# Designing a minibinder against a DUF5680 domain-containing protein from Candidatus Curtissbacteria

Target sequence: MVLFPEGEEKLIFLLISNNIQPVSTPLIKGTTQYDFQNGEYLYRDIFVTGEGNFAGQEVICRGNSPIWTMVYCGAVDQGGMSDFLHISGAKENIGISKDDIFNFLRKALYKNSEEVRFGFPGRRIYQEEKWSYSEIGKKDFRDSPGFSGDEHITYKKRLVYRLFYQGGFLPACWKNSQIILEGLFKPKQEV

Starting binder: LTEEEIKDHLRRLGAKLRAYLRAGDDEGARRAISGMIIMIKVASAENVSNETLNATFDEIRAAR

In silico complex, binder last:
Amino acid sequence: MVLFPEGEEKLIFLLISNNIQPVSTPLIKGTTQYDFQNGEYLYRDIFVTGEGNFAGQEVICRGNSPIWTMVYCGAVDQGGMSDFLHISGAKENIGISKDDIFNFLRKALYKNSEEVRFGFPGRRIYQEEKWSYSEIGKKDFRDSPGFSGDEHITYKKRLVYRLFYQGGFLPACWKNSQIILEGLFKPKQEV
Amino acid sequence: LTEEEIKDHLRRLGAKLRAYLRAGDDEGARRAISGMIIMIKVASAENVSNETLNATFDEIRAAR
Repeated sequence: MVLFPEGEEKLIFLLISNNIQPVSTPLIKGTTQYDFQNGEYLYRDIFVTGEGNFAGQEVICRGNSPIWTMVYCGAVDQGGMSDFLHISGAKENIGISKDDIFNFLRKALYKNSEEVRFGFPGRRIYQEEKWSYSEIGKKDFRDSPGFSGDEHITYKKRLVYRLFYQGGFLPACWKNSQIILEGLFKPKQEV
Repeated sequence: LTEEEIKDHLRRLGAKLRAYLRAGDDEGARRAISGMIIMIKVASAENVSNETLNATFDEIRAAR
């Protein structure tokens, strides 16, 4: 356990505040929490991290009412996992950091933002040099109360990242959830 | 990913959403909305400030 004096605590906050701003006192002890408030909408991502495994939840609220959520669990391993369900114990340095893996993940999500993580049918693949991102939707919310799927990243064909997700829209049907979420992003009028 | 790339992507998604809603294209609108949710996560992970995200969403709403 690492203890931070008051001065170092403020320094850590200053270093974070220029980029991402996790809440200083998360709602659940031992978690990391990121909040984004825009008008009556709140986006929250709250998660725990172990020695390579992680799990968390994203929520969107309108006022005090949750309207969308997604839970996830996954793993990252710089040395490569032996399969999708296990973190490899082999510590072969393949010359990448955890930051490299997450940087590539964010680029893949950016390039495919309209197609990933909502269970859309089919497989998405994004490749750049020795990196490969793959995502497959297993359940699309158009015909069900929720959505699910999985994704993984390989580097030099070694599995270095995996994630499974499941989520849902909390109003009675997906069309109502779509209409509510449109209020967050929808322009009010044409100019 | 840079802050400007993220902002530009959100602007493009907003423009797509406007066009899809005007055309009555529900599938397109759904994908644009899902893309904007993905980009909130990406922006948070890239340390884009909440101030910048708020300004971007306000701009998208006002652009209508």

Every structure and binding outcome described here is computed, not measured.

## Round 1

Is predicted binding lower or higher after swapping R to Y at binder position 31? Much lower. In helix 2, R31 hydrogen-bonds to the backbone of target E114 and rests against E114 and F120. With tyrosine, the binder finds no reliable placement, which suggests that a rigid, neutral ring cannot replace arginine's flexible, charged reach. The starting design remains the running best.

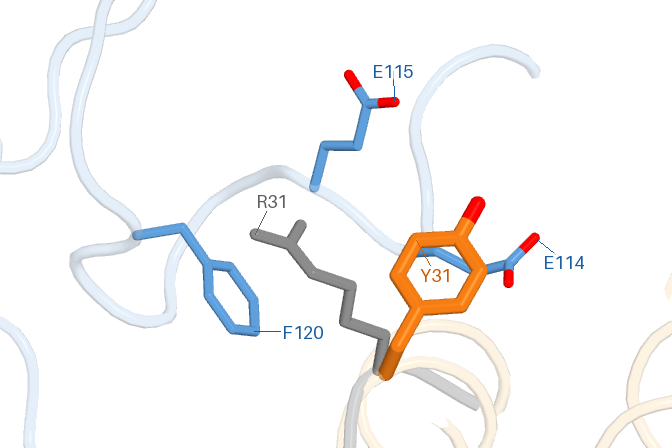
R to Y at 31 near target E114, E115 and F120, overlaid on the earlier pose, with the old side chain gray, the new one orange and target residues blue. Here and below, any dashes link polar atoms that lie close in one sampled model; only those that persist from model to model count as bonds in the text.

## Round 2

Are D to T at position 26 and A to G at position 45 expected to increase affinity? Yes, an increase is expected. Both lie in helix 2. T26 gives up a salt bridge to target K175, G45 only grazes target R106 where alanine packed, and binder R30 leaves target W174. These losses do not explain the gain, and neither swap can be credited alone. Both carry forward into the running best.

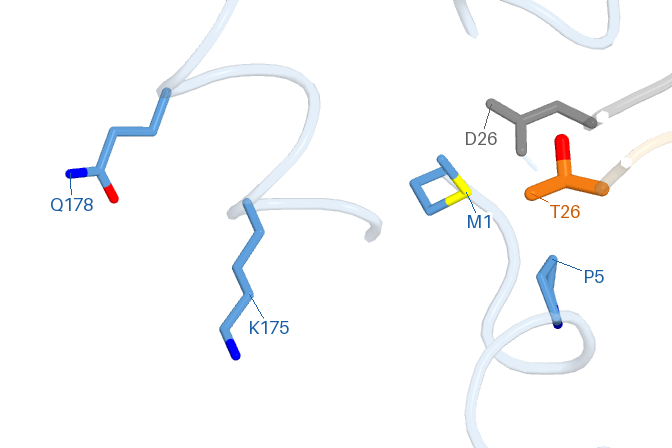
D to T at 26, with target M1, P5, K175 and Q178.

## Round 3

Is the binder improved by I to K at position 33 and R to L at position 61? It appears not; predicted binding worsens sharply. Position 33, in helix 2, has no stable target contact before or after, and position 61, in helix 3, loses a faint touch on target N38. The binder docks differently, which these local contacts do not explain. Both swaps are dropped.

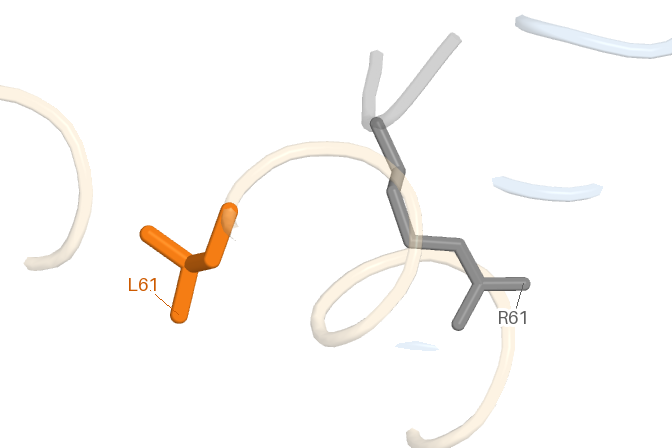
R to L at 61, with the old binder overlaid on the new pose and no target residue near enough to draw.

## Round 4

Is the variant with E to K at position 5 and I to V at position 33 worth synthesizing for tighter binding? No, it is predicted to bind worse. In helix 1, K5 leans on target Y110, which glutamate only brushed. V33 grazes target E8, and binder L1 gains target K107. The added contacts do not account for the decline, and neither swap is kept.

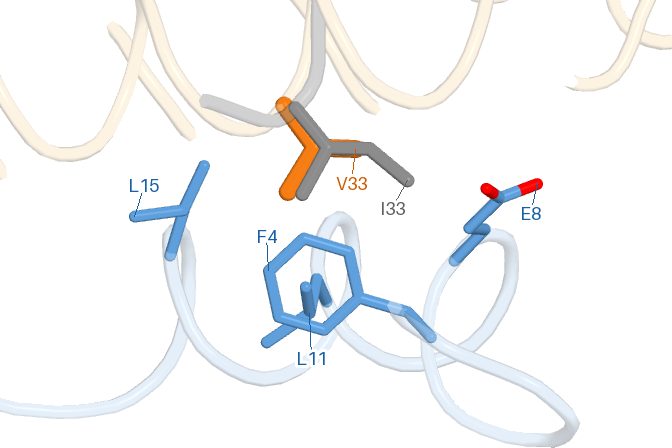
I to V at 33, with target F4, E8, L11 and L15.

## Round 5

Does modelled binding fall or rise after S to H at position 44? It rises. Serine, in helix 2, scarcely reaches target Y34, whereas histidine packs against both Y34 and Y43. Its larger, flat ring probably fills space beside these tyrosines while remaining polar enough for their hydroxyls. H44 joins the running best.

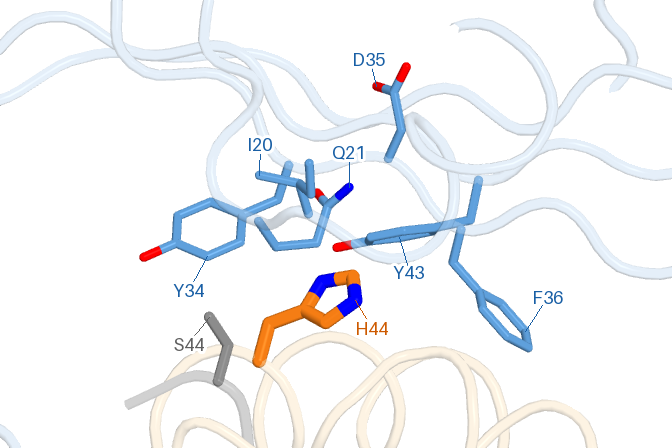
S to H at 44, with target residues including Y34, F36 and Y43.

## Round 6

Is L to Y at position 1 expected to increase affinity? No; a decrease is expected. At the binder's N-terminus, leucine lies against target R106 and Y110. Tyrosine keeps Y110 but trades R106 for K107. Binder E5 gains a hydrogen bond to Y110, while binder M39 loses target S113. The bulky ring may disturb the neighboring fit, and L1 stays.

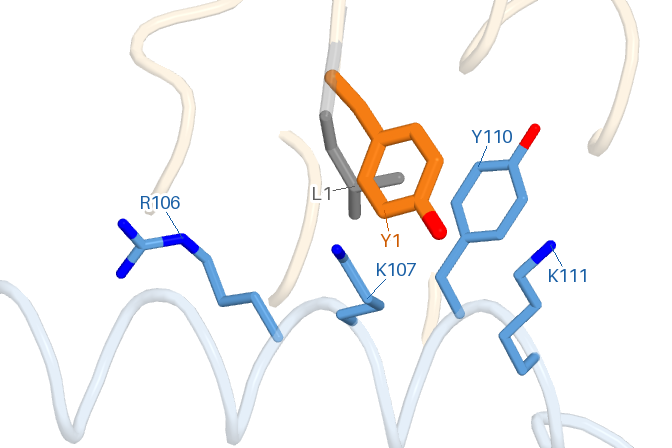
L to Y at 1, with target R106, K107, Y110 and K111.

## Round 7

Does K to I at position 41 improve the binder? It appears not; computed binding is far weaker. From helix 2, K41 forms salt bridges with target D45 and E58 and a hydrogen bond with target Y72. Isoleucine only skims Y43, E58 and R117 on the target. This acidic patch seems to need a long, positive side chain, even with R117 nearby. K41 stays.

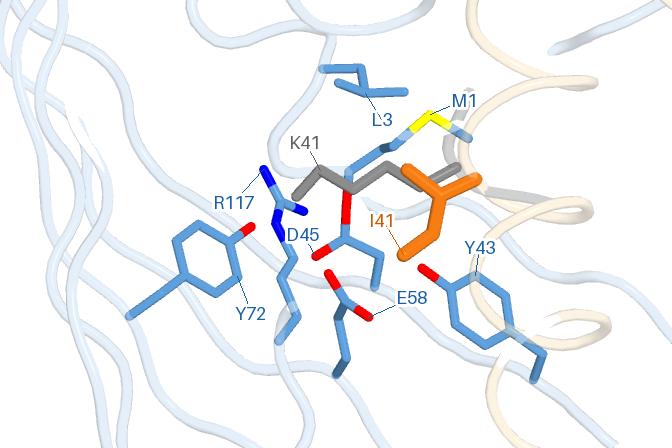
K to I at 41, with target residues including D45, E58, Y72 and R117.

## Round 8

Is R to N at position 61 worth making for tighter binding? Probably not; predicted binding looks unchanged. In the running best, R61 hydrogen-bonds to target N38 and lies along F185 and K186. Asparagine instead meets target K188, through packing and a backbone-to-backbone hydrogen bond. One set of contacts may offset the other, and R61 is retained.

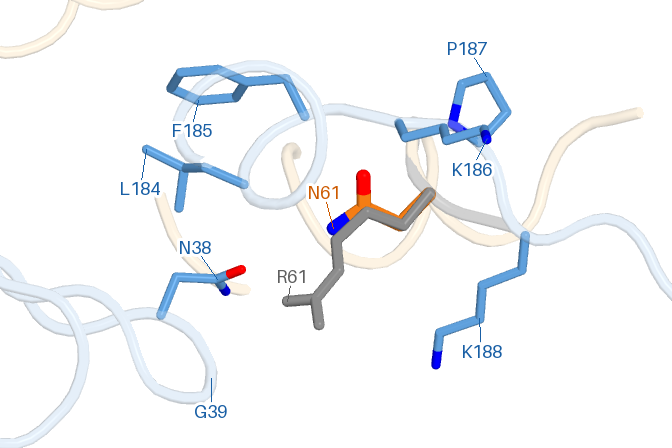
R to N at 61, with target residues including N38, F185, K186 and K188.

## Round 9

Is predicted binding lower or higher after I to W at position 37 and I to F at position 60? Lower. Binder I37, in helix 2, nestles among target I60, W68 and F118; tryptophan keeps only F118 and adds L15. In helix 3, F60 loses isoleucine's light touch on target F185. The binder shifts, perhaps from crowding, though either swap could be responsible. Neither is kept.

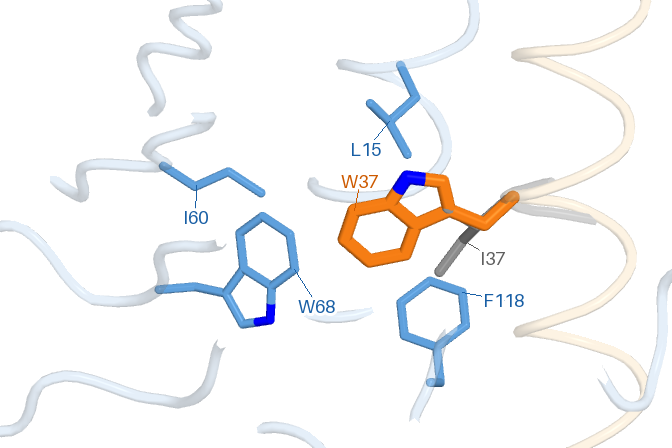
I to W at 37 near target L15, I60, W68 and F118, with the old binder overlaid on the new pose.

## Round 10

Should R to W at position 30 increase affinity? No; a decrease is expected. R30, in helix 2, lies against target F120, F141, R142 and W174 and forms a salt bridge with D140. Tryptophan touches F141, F169 and L181 instead, and the binder shifts. Arginine probably suits this site by serving both the aromatic rings and the acid, so it stays.

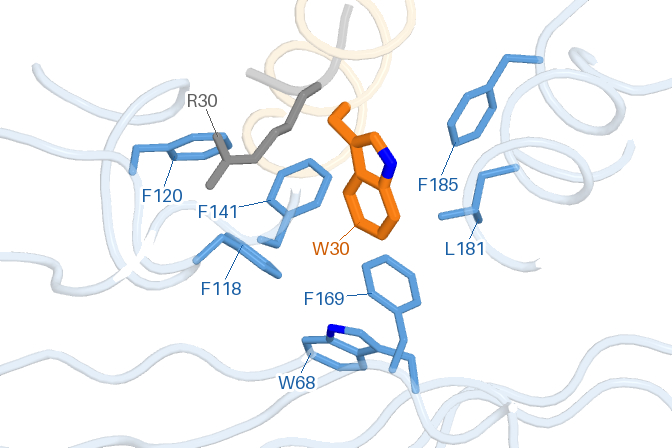
R to W at 30, with target residues including F120, F141, F169 and L181.

## Round 11

Is the binder improved by L to D at position 53? It appears not; modelled binding worsens. Leucine, in helix 3, covers target F36, while aspartate makes no lasting contact. The binder moves, with helix 1 losing contacts at target Y110 and F185 and gaining others at I12 and I16. A short, charged side chain is likely a poor partner for the F36 ring. L53 stays.

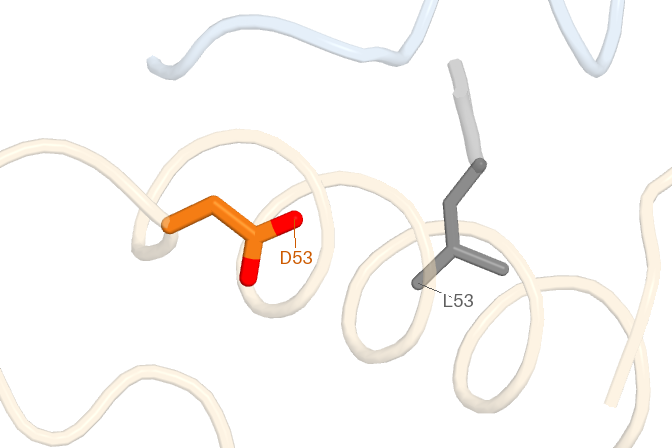
L to D at 53, with the old binder overlaid on the new pose and no target residue within drawing range.

## Round 12

Is the variant with H to K at position 44 and R to N at position 61 worth synthesizing? No, it is predicted to bind much worse. K44 keeps target Y34 but loses Y43, N61 has no consistent partner, and the pose shifts. N61 alone was neutral in round 8, so suspicion falls on lysine replacing the ring, or on the combination. Both are discarded.

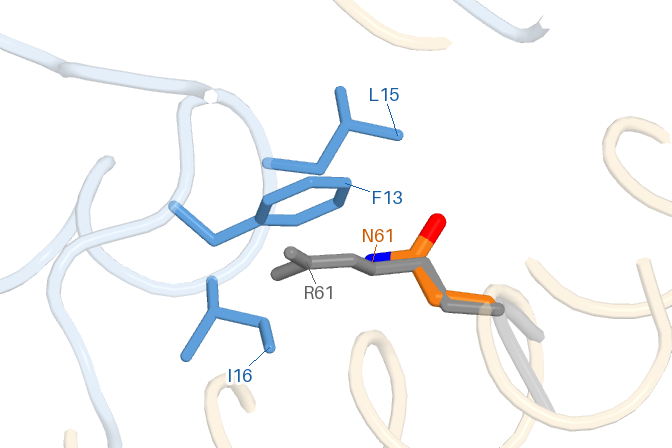
R to N at 61 near target F13, L15 and I16, with the old binder overlaid on the new pose.

## Round 13

Is computed binding lower or higher after I to L at position 38 and F to L at position 57? Neither; essentially the same. In helix 2, L38 keeps target L109, S113 and F118, exchanging V116 for R117. In helix 3, L57 keeps target F36 and F185 and adds N38. Both remain hydrophobic, which plausibly preserves the fit. The running best is unchanged.

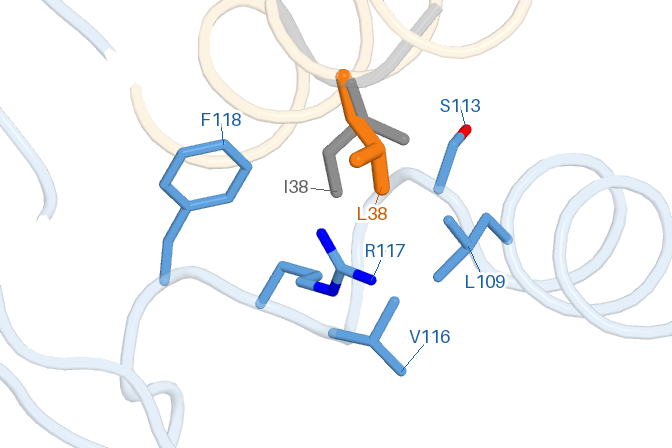
I to L at 38, with target L109, S113, V116, R117 and F118.

## Round 14

Is L to I at position 1 expected to increase affinity? No; no real change is expected. Isoleucine holds the terminal contacts with target R106 and Y110 and adds K107. Unlike tyrosine, it matches leucine's size, which may be why it is tolerated. L1 remains.

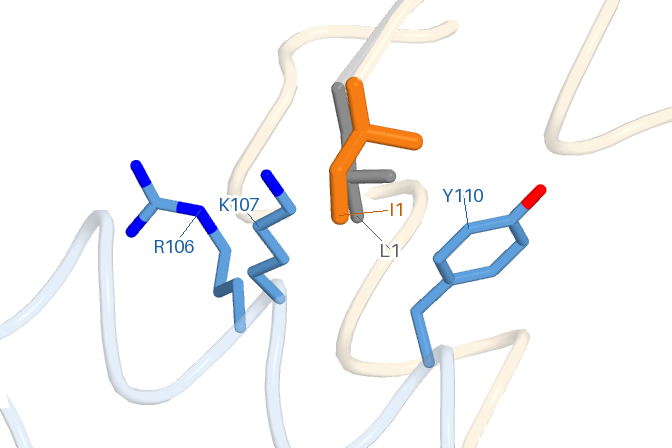
L to I at 1, with target R106, K107 and Y110.

## Round 15

Does V to Q at position 42 make a better binder? It appears not; predicted binding drops steeply. Valine, in helix 2, sits against target L109. Glutamine moves to target R106 and hydrogen-bonds to its backbone, while binder I38 loses target F118 and binder H9 loses its bond to target Y110. A longer, polar side chain apparently disrupts this hydrophobic spot. V42 stays.

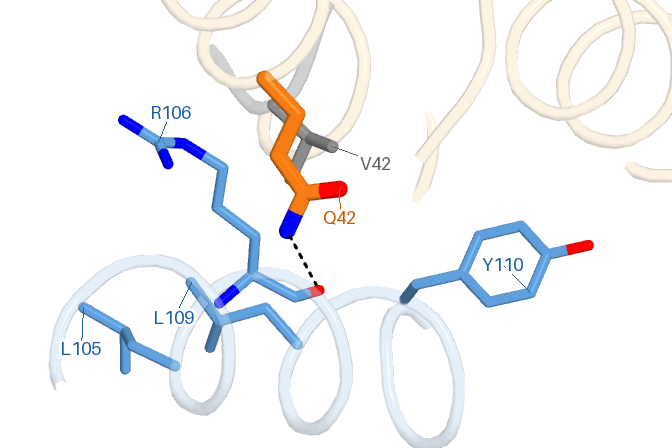
V to Q at 42, with target L105, R106, L109 and Y110.

## Round 16

Is N to S at position 50 worth making for tighter binding? No, it is predicted to bind far worse. N50, in helix 3, hydrogen-bonds to the backbones of target N18 and D35 and touches Q21 and F36. Serine bonds only to the backbone of target N19, and is probably too short to bridge the site as the amide does. N50 stays.

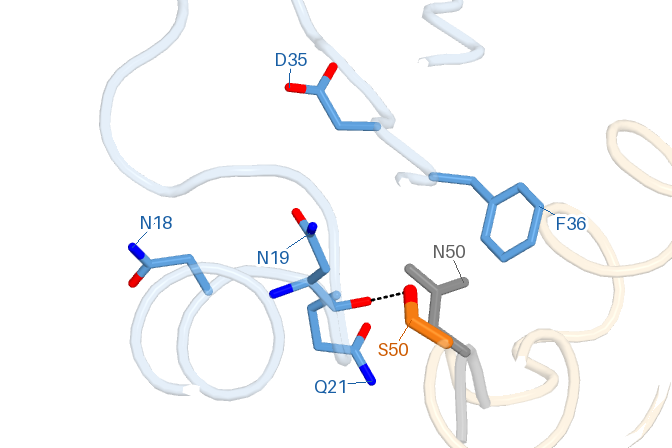
N to S at 50, with target N18, N19, Q21, D35 and F36.

## Round 17

Is predicted binding lower or higher after E to M at position 46 and L to V at position 53? Much lower. In helix 2, methionine forfeits glutamate's salt bridge to target R106 and hardly reaches it. V53 still contacts target F36. The lost charge pair is a plausible cause, but neither swap is tested alone. Both are dropped.

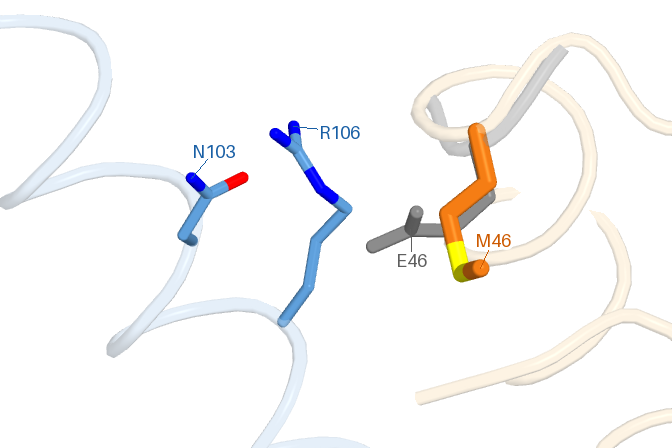
E to M at 46, with target N103 and R106.

## Round 18

Is E to Y at position 51 expected to increase affinity? No; no real change is expected. Glutamate, in helix 3, just brushes target N19, and tyrosine makes a backbone hydrogen bond with it. The position seems peripheral, with little for a ring to cover. E51 remains.

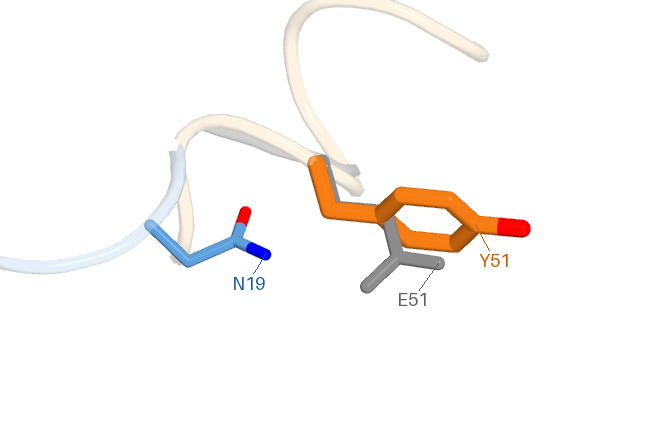
E to Y at 51, with target N19.

## The final design

The overall best comes from round 5 and carries D to T at 26, S to H at 44 and A to G at 45. It is predicted to bind far better than the start, with a confidently modelled interface.

Final binder: LTEEEIKDHLRRLGAKLRAYLRAGDTEGARRAISGMIIMIKVAHGENVSNETLNATFDEIRAAR

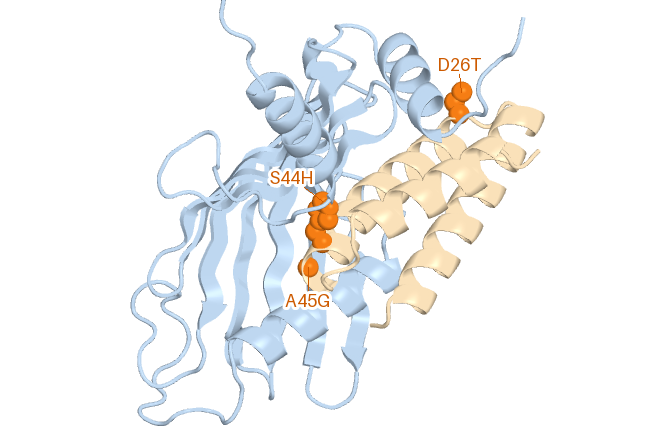
The final complex, with the target pale blue, the binder pale orange and side chains that differ from the start as orange spheres.

## What this target wants

The predictions favor an interface centered on binder helix 2. It uses arginine at 30 for target D140 and nearby rings, arginine at 31 for target E114, and lysine at 41 for target D45 and E58. Glutamate at 46 pairs with target R106, though its role is not isolated. Histidine at 44 suits target Y34 and Y43.

Moderately sized hydrophobic side chains are favored between these charges: binder I37 against target W68 and F118, and binder I38 and V42 against target L109. Helix 3 contributes N50 for the target's backbone and L53 and F57 for target F36. Leucine at 38 and 57 together is tolerated, as are I1, N61 and Y51 individually.

The predictions argue against large aromatics at binder positions 1, 30 and 31, removing the charge at 41, glutamine at 42, serine at 50 and aspartate at 53. A new contact seldom appears to make up for losing a well-matched one.